User: The target is a HEAT repeat domain-containing protein from Peptoniphilus, possibly a single domain of it.

Target sequence: MNVFKRKENREKSIYDEILDFEESGQKGSICLNSYFVEKSSDFSIDELKTALLDYYERENKAVEKFCNYFQYHRAEDIIRKFENYIFSMEVFNEQKLVGMSILLMRDTRSIEAMKFGIMLSEFYSLENVRAAIKIITDLGAYEEFTEISLKALKQVNFYPVLRDNIQRRGNEKVKEIVRNME

Starting nanobody, numbered sequentially along the chain: QVQLVESGGGSVQAGGSLRLSCAASGRTDDIINTAWFRQAPGKERENVAVIHELGVSKYYAESVKGRFTISRDNAKNTVYLQMNSLKPEDTAVYYCAATRSRRITLTEVSDYDYWGQGTQVTVSS

Predicted starting complex, target first:
């Protein structure tokens, strides 16, 4: 799947809403709506494993499977299990992981799937993926993503420029988060 | 600040075994991946093996697969390199290295933030 090609008539993603809000020049805050139903007490990642393998085989529904999973799971609760799984895989492909990371961040309506996409950027060479850096930085200006975005961006050589960009663009809560992570 | 101290190097006959240890101290919670590198005289430093903080080995150089095993003891903050069936071509200074990076591919010297002083391994025929 070519991650940089998007269909024009798909439902507007949360990232697209953020870009439209920023382009409009409006002051104030934006309310981000997400497809999250109820947190599961089951921390199994079996459905994530299936979704990853489906993505590797270019199944059209792979991204949907990620989003369905994150209707019931928080990214932070399962990221360590997922990390262990992908590091033990014999068929790991960094380029495909980059693609999945971008698709989750750019093209979905699930805040938890977007957070997961940001966290995946710690597993590949983020410095070399300009598109991912831009999306993560744009998301970082919104308090739902600030902490996770800053953690991911710390691996980039020009992190202070990106951190200052986020702080300048963010609301007072974002600015507080940036100061606390200094 | 992380300090890495290698031990276990020495001289051994071809076919023999050695176990290297890399003890970490300081801010060890910053370490995500640990690696062994080696540098033979006149050659560039090369990655030998990499292990994740969760104990999963991520990489072995082709020249050592099946002979070397990287492992860790979380209680001791120590990473080991078990070297079996040693060959004269394994003669080198072996370095322990550590990084805060969570990247999957970590085979280059520039990927690592912290380095030990190295321990000599000499394999005689």

Model: Every structure and outcome here comes from computational prediction of the complex and its interface, not from measurement.

User: In the first round, determine whether binding rises after I104->T in the nanobody.

Model: No, predicted binding falls sharply. I104, in CDR3, rests against the target's I86, F87, F92 and F123, and its backbone hydrogen-bonds to that of F123. With threonine, no reliable complex emerges. This greasy, largely aromatic patch probably suits a smaller, polar side chain poorly. The starting design remains the parent for the next substitution.

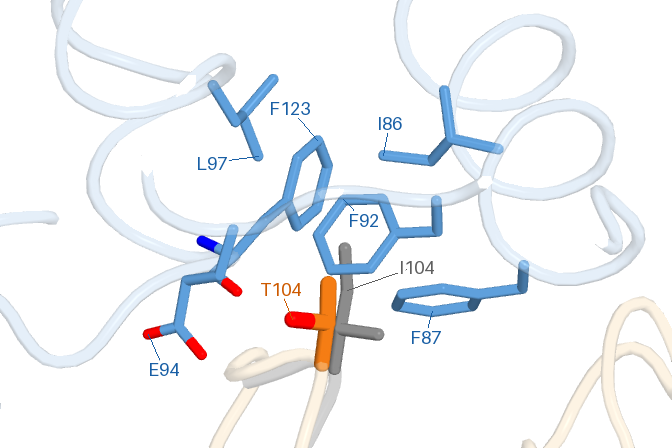
I104->T is overlaid on the parent's pose near the target's F87, F92 and F123, with the old side chain gray, the new one orange and target residues blue. Dashes in these pictures mark polar contacts in a single prediction; some don't hold up in repeat predictions, and the text doesn't count them.

User: Is the K58->M variant a stronger binder?

Model: No, it is predicted to be much weaker. K58, in CDR2, lies against the target's F87, and the methionine variant has no dependable pose. Methionine could in principle make a similar contact, so the packing alone does not explain the loss.

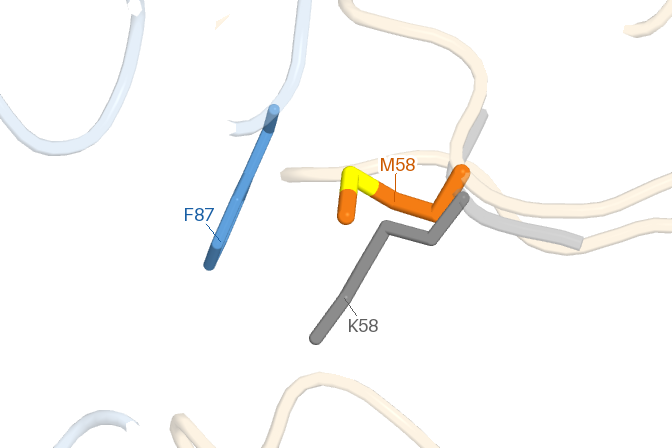
K58->M is shown beside the target's F87.

User: State whether E53->Q/R102->A/I104->Y is favourable or unfavourable for binding.

Model: Strongly unfavourable in the prediction, which finds no convincing complex. E53, in CDR2, has no consistent target contact, but R102, in CDR3, forms salt bridges with the target's E83 and E122. Alanine cannot make these, and tyrosine may crowd the patch that holds I104. Either could be responsible.

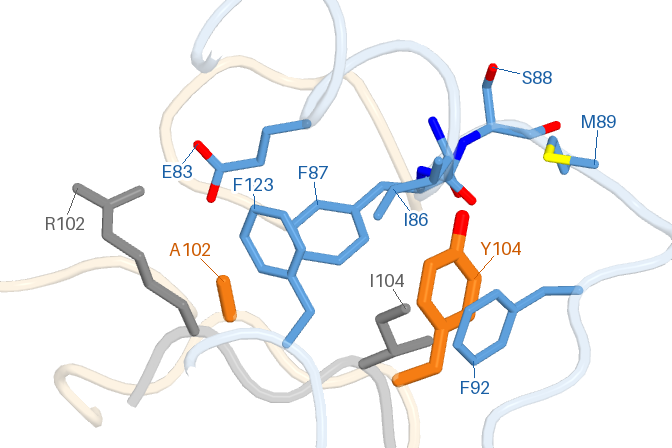
I104->Y and R102->A are overlaid on the parent's pose near the target's E83, F87, F92 and F123.

User: Suppose R103->F were present. Would the nanobody become a poorer binder?

Model: Yes, a far poorer one is predicted. R103, in CDR3, runs along the target's F123, Y124 and S125, with a backbone hydrogen bond to E122. With phenylalanine, the nanobody cannot be placed reliably. A rigid, uncharged ring may be a poor replacement for a long, flexible, basic side chain here.

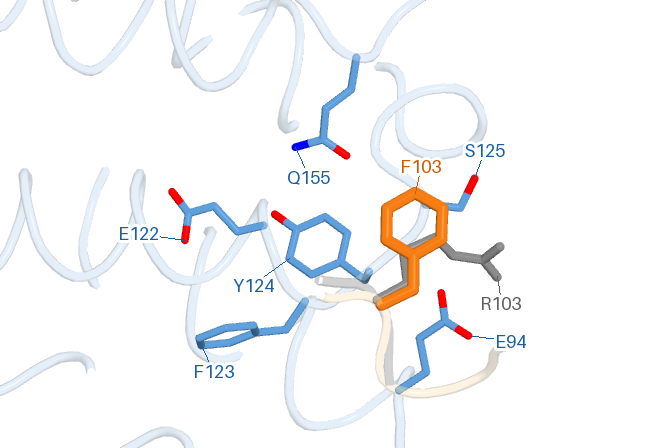
R103->F is shown with the target's E122, F123, Y124 and S125.

User: Does R103->K/I104->L/E108->K weaken or strengthen binding?

Model: It strengthens predicted binding, and this variant becomes the parent. K103 and L104 keep the contacts of the residues they replace, including the backbone hydrogen bonds, while CDR3 position 108 has no consistent contact either way. Packing against the target's E83 shifts from the nanobody's H52 to R102. Leucine may fit better, or the added positive charge may suit this glutamate-rich surface, but no substitution can be credited alone.

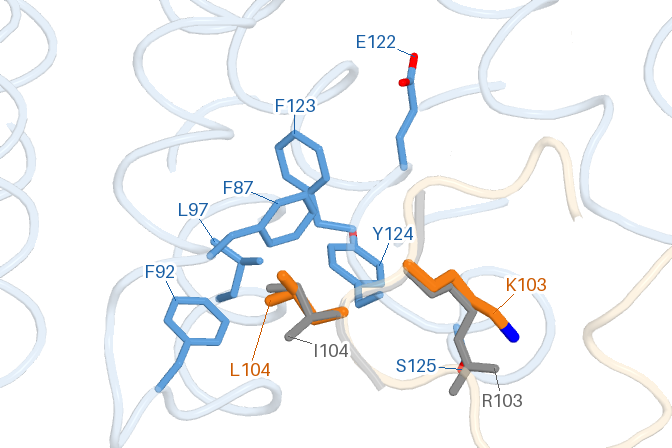
I104->L and R103->K are shown with the target's F87, F92, F123 and Y124.

User: Determine whether binding rises after H52->K/R102->N/L104->F.

Model: No, it falls steeply in the prediction, with no trustworthy pose. In the parent, H52 of CDR2 hydrogen-bonds to the target's E83 and touches F87. The variant replaces that ring, removes the charge behind R102's salt bridges and puts a larger residue at 104, so several causes are plausible.

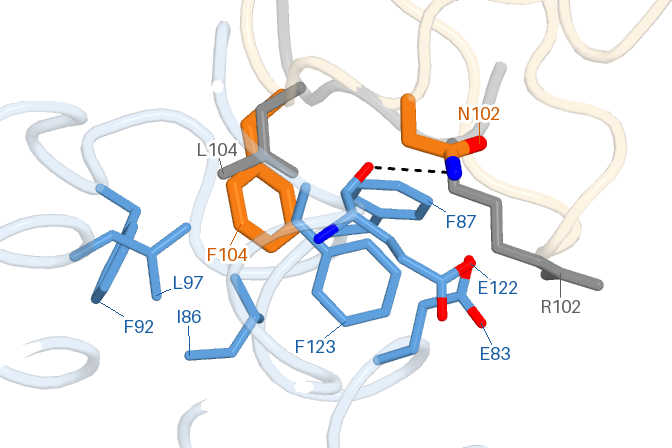
L104->F and R102->N are shown with the target's E83, F87, F92, E122 and F123.

User: Is the L54->I variant a stronger binder?

Model: No, it is expected to bind about as well. Both leucine and isoleucine at this CDR2 position rest on the target's helical N84, as fits their similar size and chemistry. The nanobody's L104 loses its packing with the target's I86 and F123, at no evident cost. The parent keeps L54.

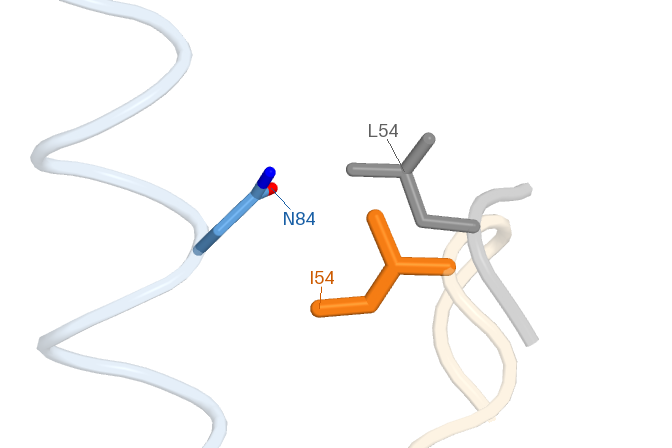
L54->I is shown beside the target's N84.

User: State whether E53->K/L54->I/S57->Y/R100->T is favourable or unfavourable.

Model: Favourable, according to the prediction, and all four carry forward. In CDR2, Y57 reaches the target's F87, where serine had no lasting contact, and I54 stays on N84. Positions 53 and 100 make no consistent contact before or after. The nanobody's V56 now packs against the target's S88, and L104 against E94. Meanwhile H52 loses its hydrogen bond to E83, K58 leaves F87, and R102 stops packing against E122. The new aromatic contact is a plausible contributor, but is not tested alone.

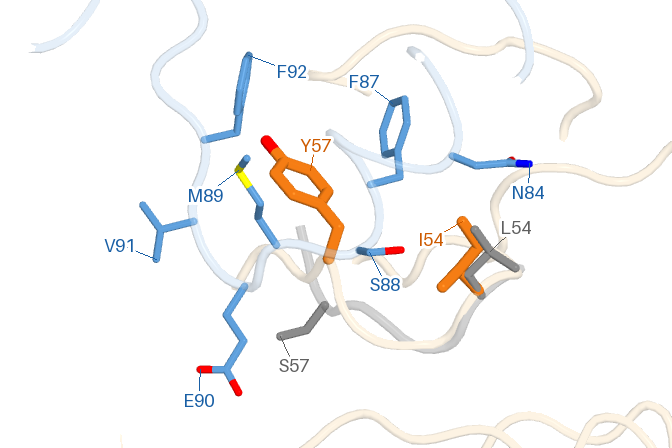
L54->I and S57->Y are shown near the target's N84 and F87, with the old binder overlaid on the new pose.

User: Suppose V56->Q/Y57->M/L104->V were present. Would binding be poorer?

Model: Yes, much poorer in the model. V56, in CDR2, nestles against the target's S88, M89 and E90, whereas glutamine only grazes F87 and S88. M57 still touches the target's F87 and adds a backbone hydrogen bond to it, but the shorter V104 no longer reaches F92. Lost packing at 56 and 104 may outweigh that new bond.

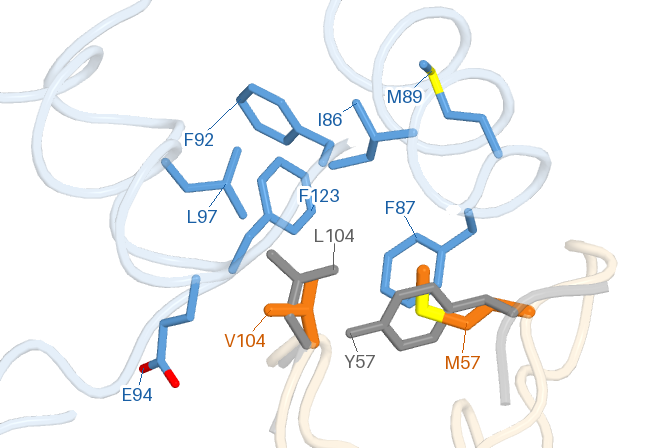
L104->V and Y57->M are shown with the target's F87, F92, E94 and F123.

User: Does I54->N weaken or strengthen binding?

Model: It weakens predicted binding. Asparagine gives up isoleucine's packing on the target's N84 and hydrogen-bonds to the backbone of F87 instead. The nanobody's H52 regains its bond to the target's E83, while L104 loses touch with E94. Nonpolar packing seems worth more here than the added hydrogen bonds, perhaps because polar groups must shed water to form them.

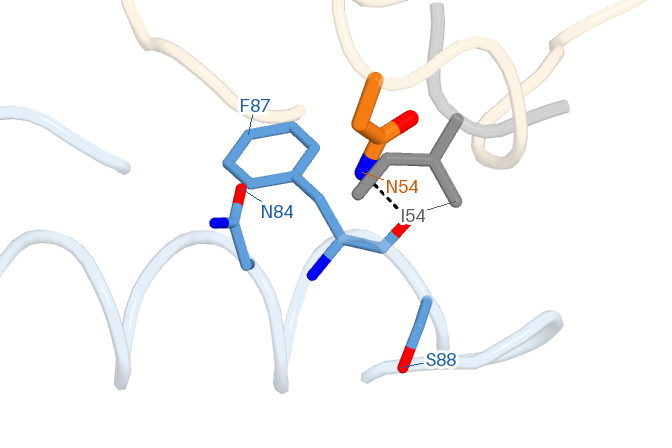
I54->N is shown with the target's N84, F87 and S88.

User: Determine whether binding rises after I32->T.

Model: Yes, predicted binding rises a great deal, and this becomes the parent. Neither residue at this CDR1 position touches the target consistently. Elsewhere, the nanobody's R102 stops pressing against the target's R80, which might ease repulsion between like charges. The contacts do not really explain so large a gain.

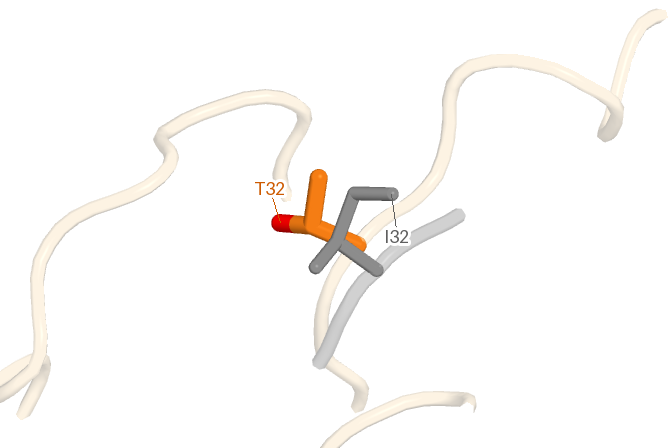
I32->T is shown, with no target residue close enough to draw.

User: Is the T105->P variant a stronger binder?

Model: No, it is predicted to be far weaker, with no credible pose. T105, in CDR3, hydrogen-bonds to the target's E94. Proline has neither a hydroxyl nor a backbone NH to donate, and its ring may also distort the loop next to L104.

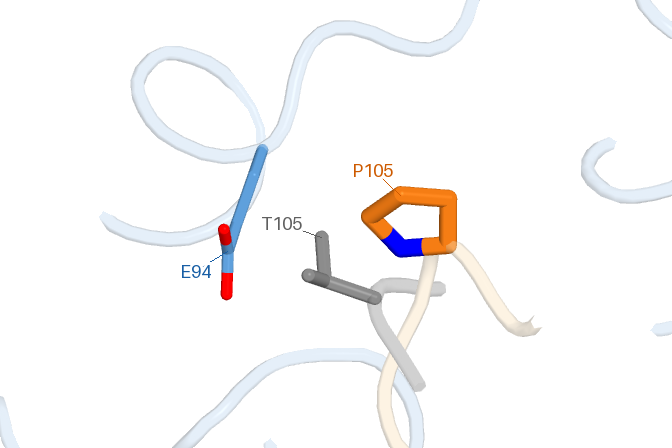
T105->P is shown beside the target's E94.

User: State whether V56->Y is favourable or unfavourable.

Model: Highly unfavourable, as modelled. Valine sits against the target's S88, M89 and E90, where a helix gives way to a loop, and with tyrosine the prediction cannot settle on a complex. Together with the earlier glutamine variant, this suggests that the spot suits a compact nonpolar side chain.

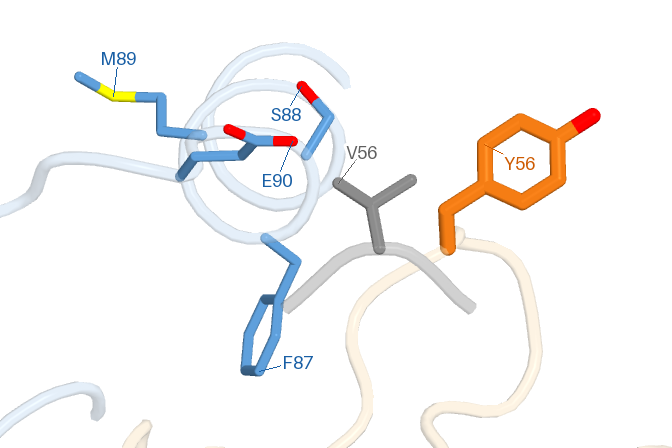
V56->Y is shown with the target's F87, S88, M89 and E90.

User: Suppose N33->S were present. Would the nanobody become a poorer binder?

Model: No, a better one is predicted, and S33 joins the parent. Neither asparagine nor serine at this CDR1 position makes a lasting contact with the target, so the contacts offer no explanation. An indirect effect on loop shape is possible.

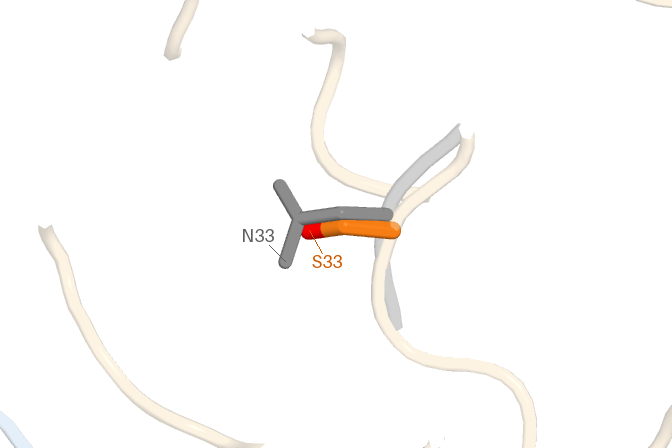
N33->S is shown, with no target residue near enough to draw.

User: Does I54->R/R102->Y/L104->R/T105->I weaken or strengthen binding?

Model: It greatly weakens predicted binding, leaving no reliable pose. In the parent, I54 packs against the target's N84 and F87, and L104 against F87, F92, E94 and F123. Both become charged, while R102's salt bridges and T105's hydroxyl are removed. The damage cannot be assigned to any one substitution.

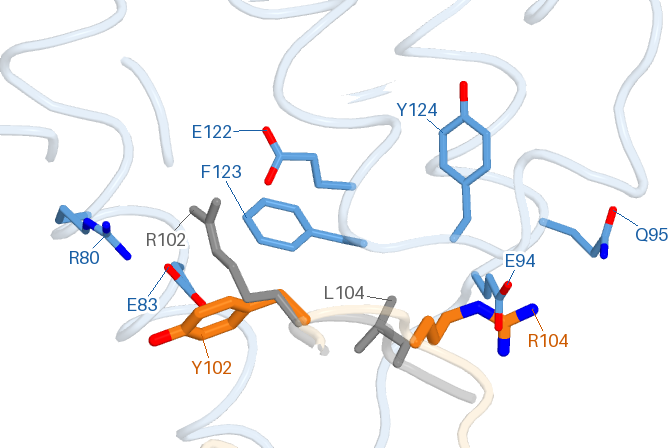
R102->Y and L104->R are overlaid on the parent's pose near the target's E83, E94, E122 and F123.

User: Determine whether binding rises after I54->S/K103->R/L104->I/K108->E.

Model: No, it is predicted to fall. Like asparagine earlier, S54 trades packing for a hydrogen bond to the backbone of the target's F87. The other substitutions restore starting residues: R103 adds contact with the target's S125, I104 keeps leucine's partners, and E108 loses lysine's faint contact with E127. The nanobody's R102 moves away from the target's K151 and against R80 and E83. The decline fits both the result for I54->N and the reversal of an earlier gain.

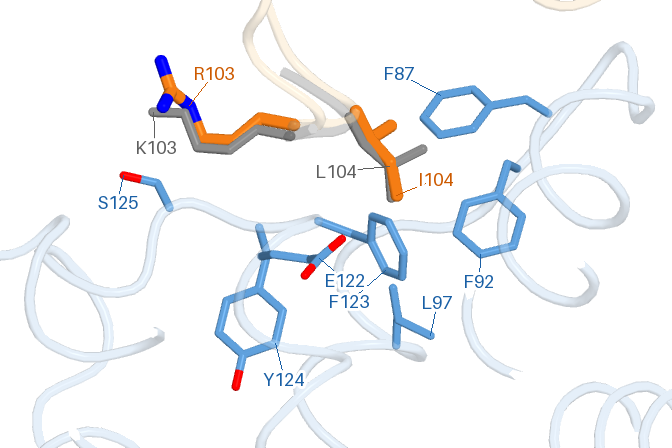
L104->I and K103->R are shown with the target's F87, F92, F123, Y124 and S125.

User: Is the I54->N/K103->L/L104->R variant a stronger binder?

Model: No, the prediction makes it much weaker. L103 keeps contact with the target's Y124 but loses F123. R104 still touches F87 and F92 and hydrogen-bonds to the backbone of I86, but loses its packing on E94 and F123 and the backbone bond to F123. N54 forms hydrogen bonds with the target's S88 and the backbone of N84, and H52 with E83, while V56 slips off M89 and E90. The new polar contacts apparently cannot make up for the lost packing and backbone pairing.

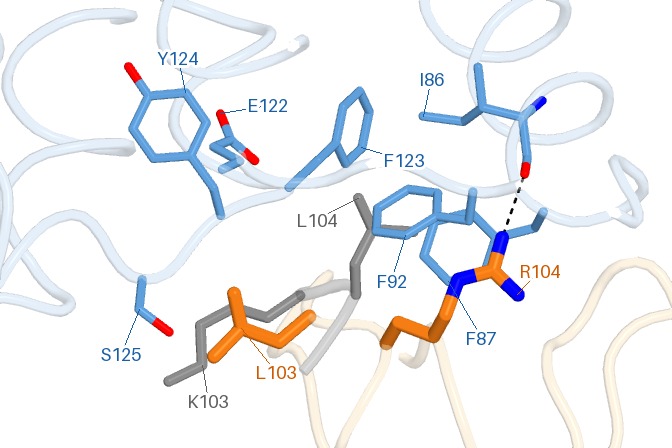
L104->R and K103->L are shown with the target's I86, F87, F92, F123 and Y124.

User: Which design is best overall, and what does this target want from a binder?

Model: The best is the parent established by N33->S. It carries I32->T/N33->S/E53->K/L54->I/S57->Y/R100->T/R103->K/I104->L/E108->K, has a confidently modelled interface and is predicted to bind far better than the starting nanobody.

Final sequence: QVQLVESGGGSVQAGGSLRLSCAASGRTDDITSTAWFRQAPGKERENVAVIHKIGVYKYYAESVKGRFTISRDNAKNTVYLQMNSLKPEDTAVYYCAATTSRKLTLTKVSDYDYWGQGTQVTVSS

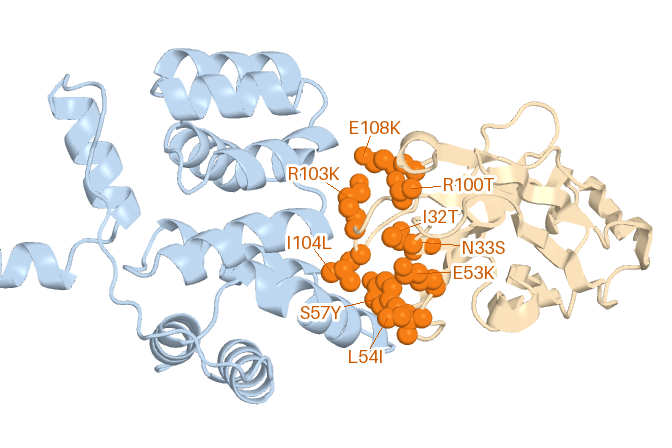
The final complex has the target in pale blue, the binder in pale orange and the side chains that differ from the start as orange spheres.

The predictions favour a binder that covers the target's aromatic F87, F92 and F123. In CDR3, that means leucine or isoleucine at 104, with its backbone paired to the target's F123. Around it, they favour arginine at 102 for salt bridges to the target's E83 and E122, lysine or arginine at 103 along F123 and Y124, and threonine at 105 to hydrogen-bond with E94. The case for R102 is less direct, since it is only ever replaced alongside other residues.

In CDR2, they favour H52 and Y57 against the target's F87, isoleucine or leucine at 54 against N84, and a compact valine at 56 against S88, M89 and E90, with K58 retained. The small polar T32 and S33 in CDR1 improve predicted binding without any consistent target contact.

The predictions argue against polar residues at 54 or 104, phenylalanine at 103, tyrosine at 56, methionine at 58 and proline at 105. Variants that give up close packing for extra hydrogen bonds are consistently predicted to bind this surface less well.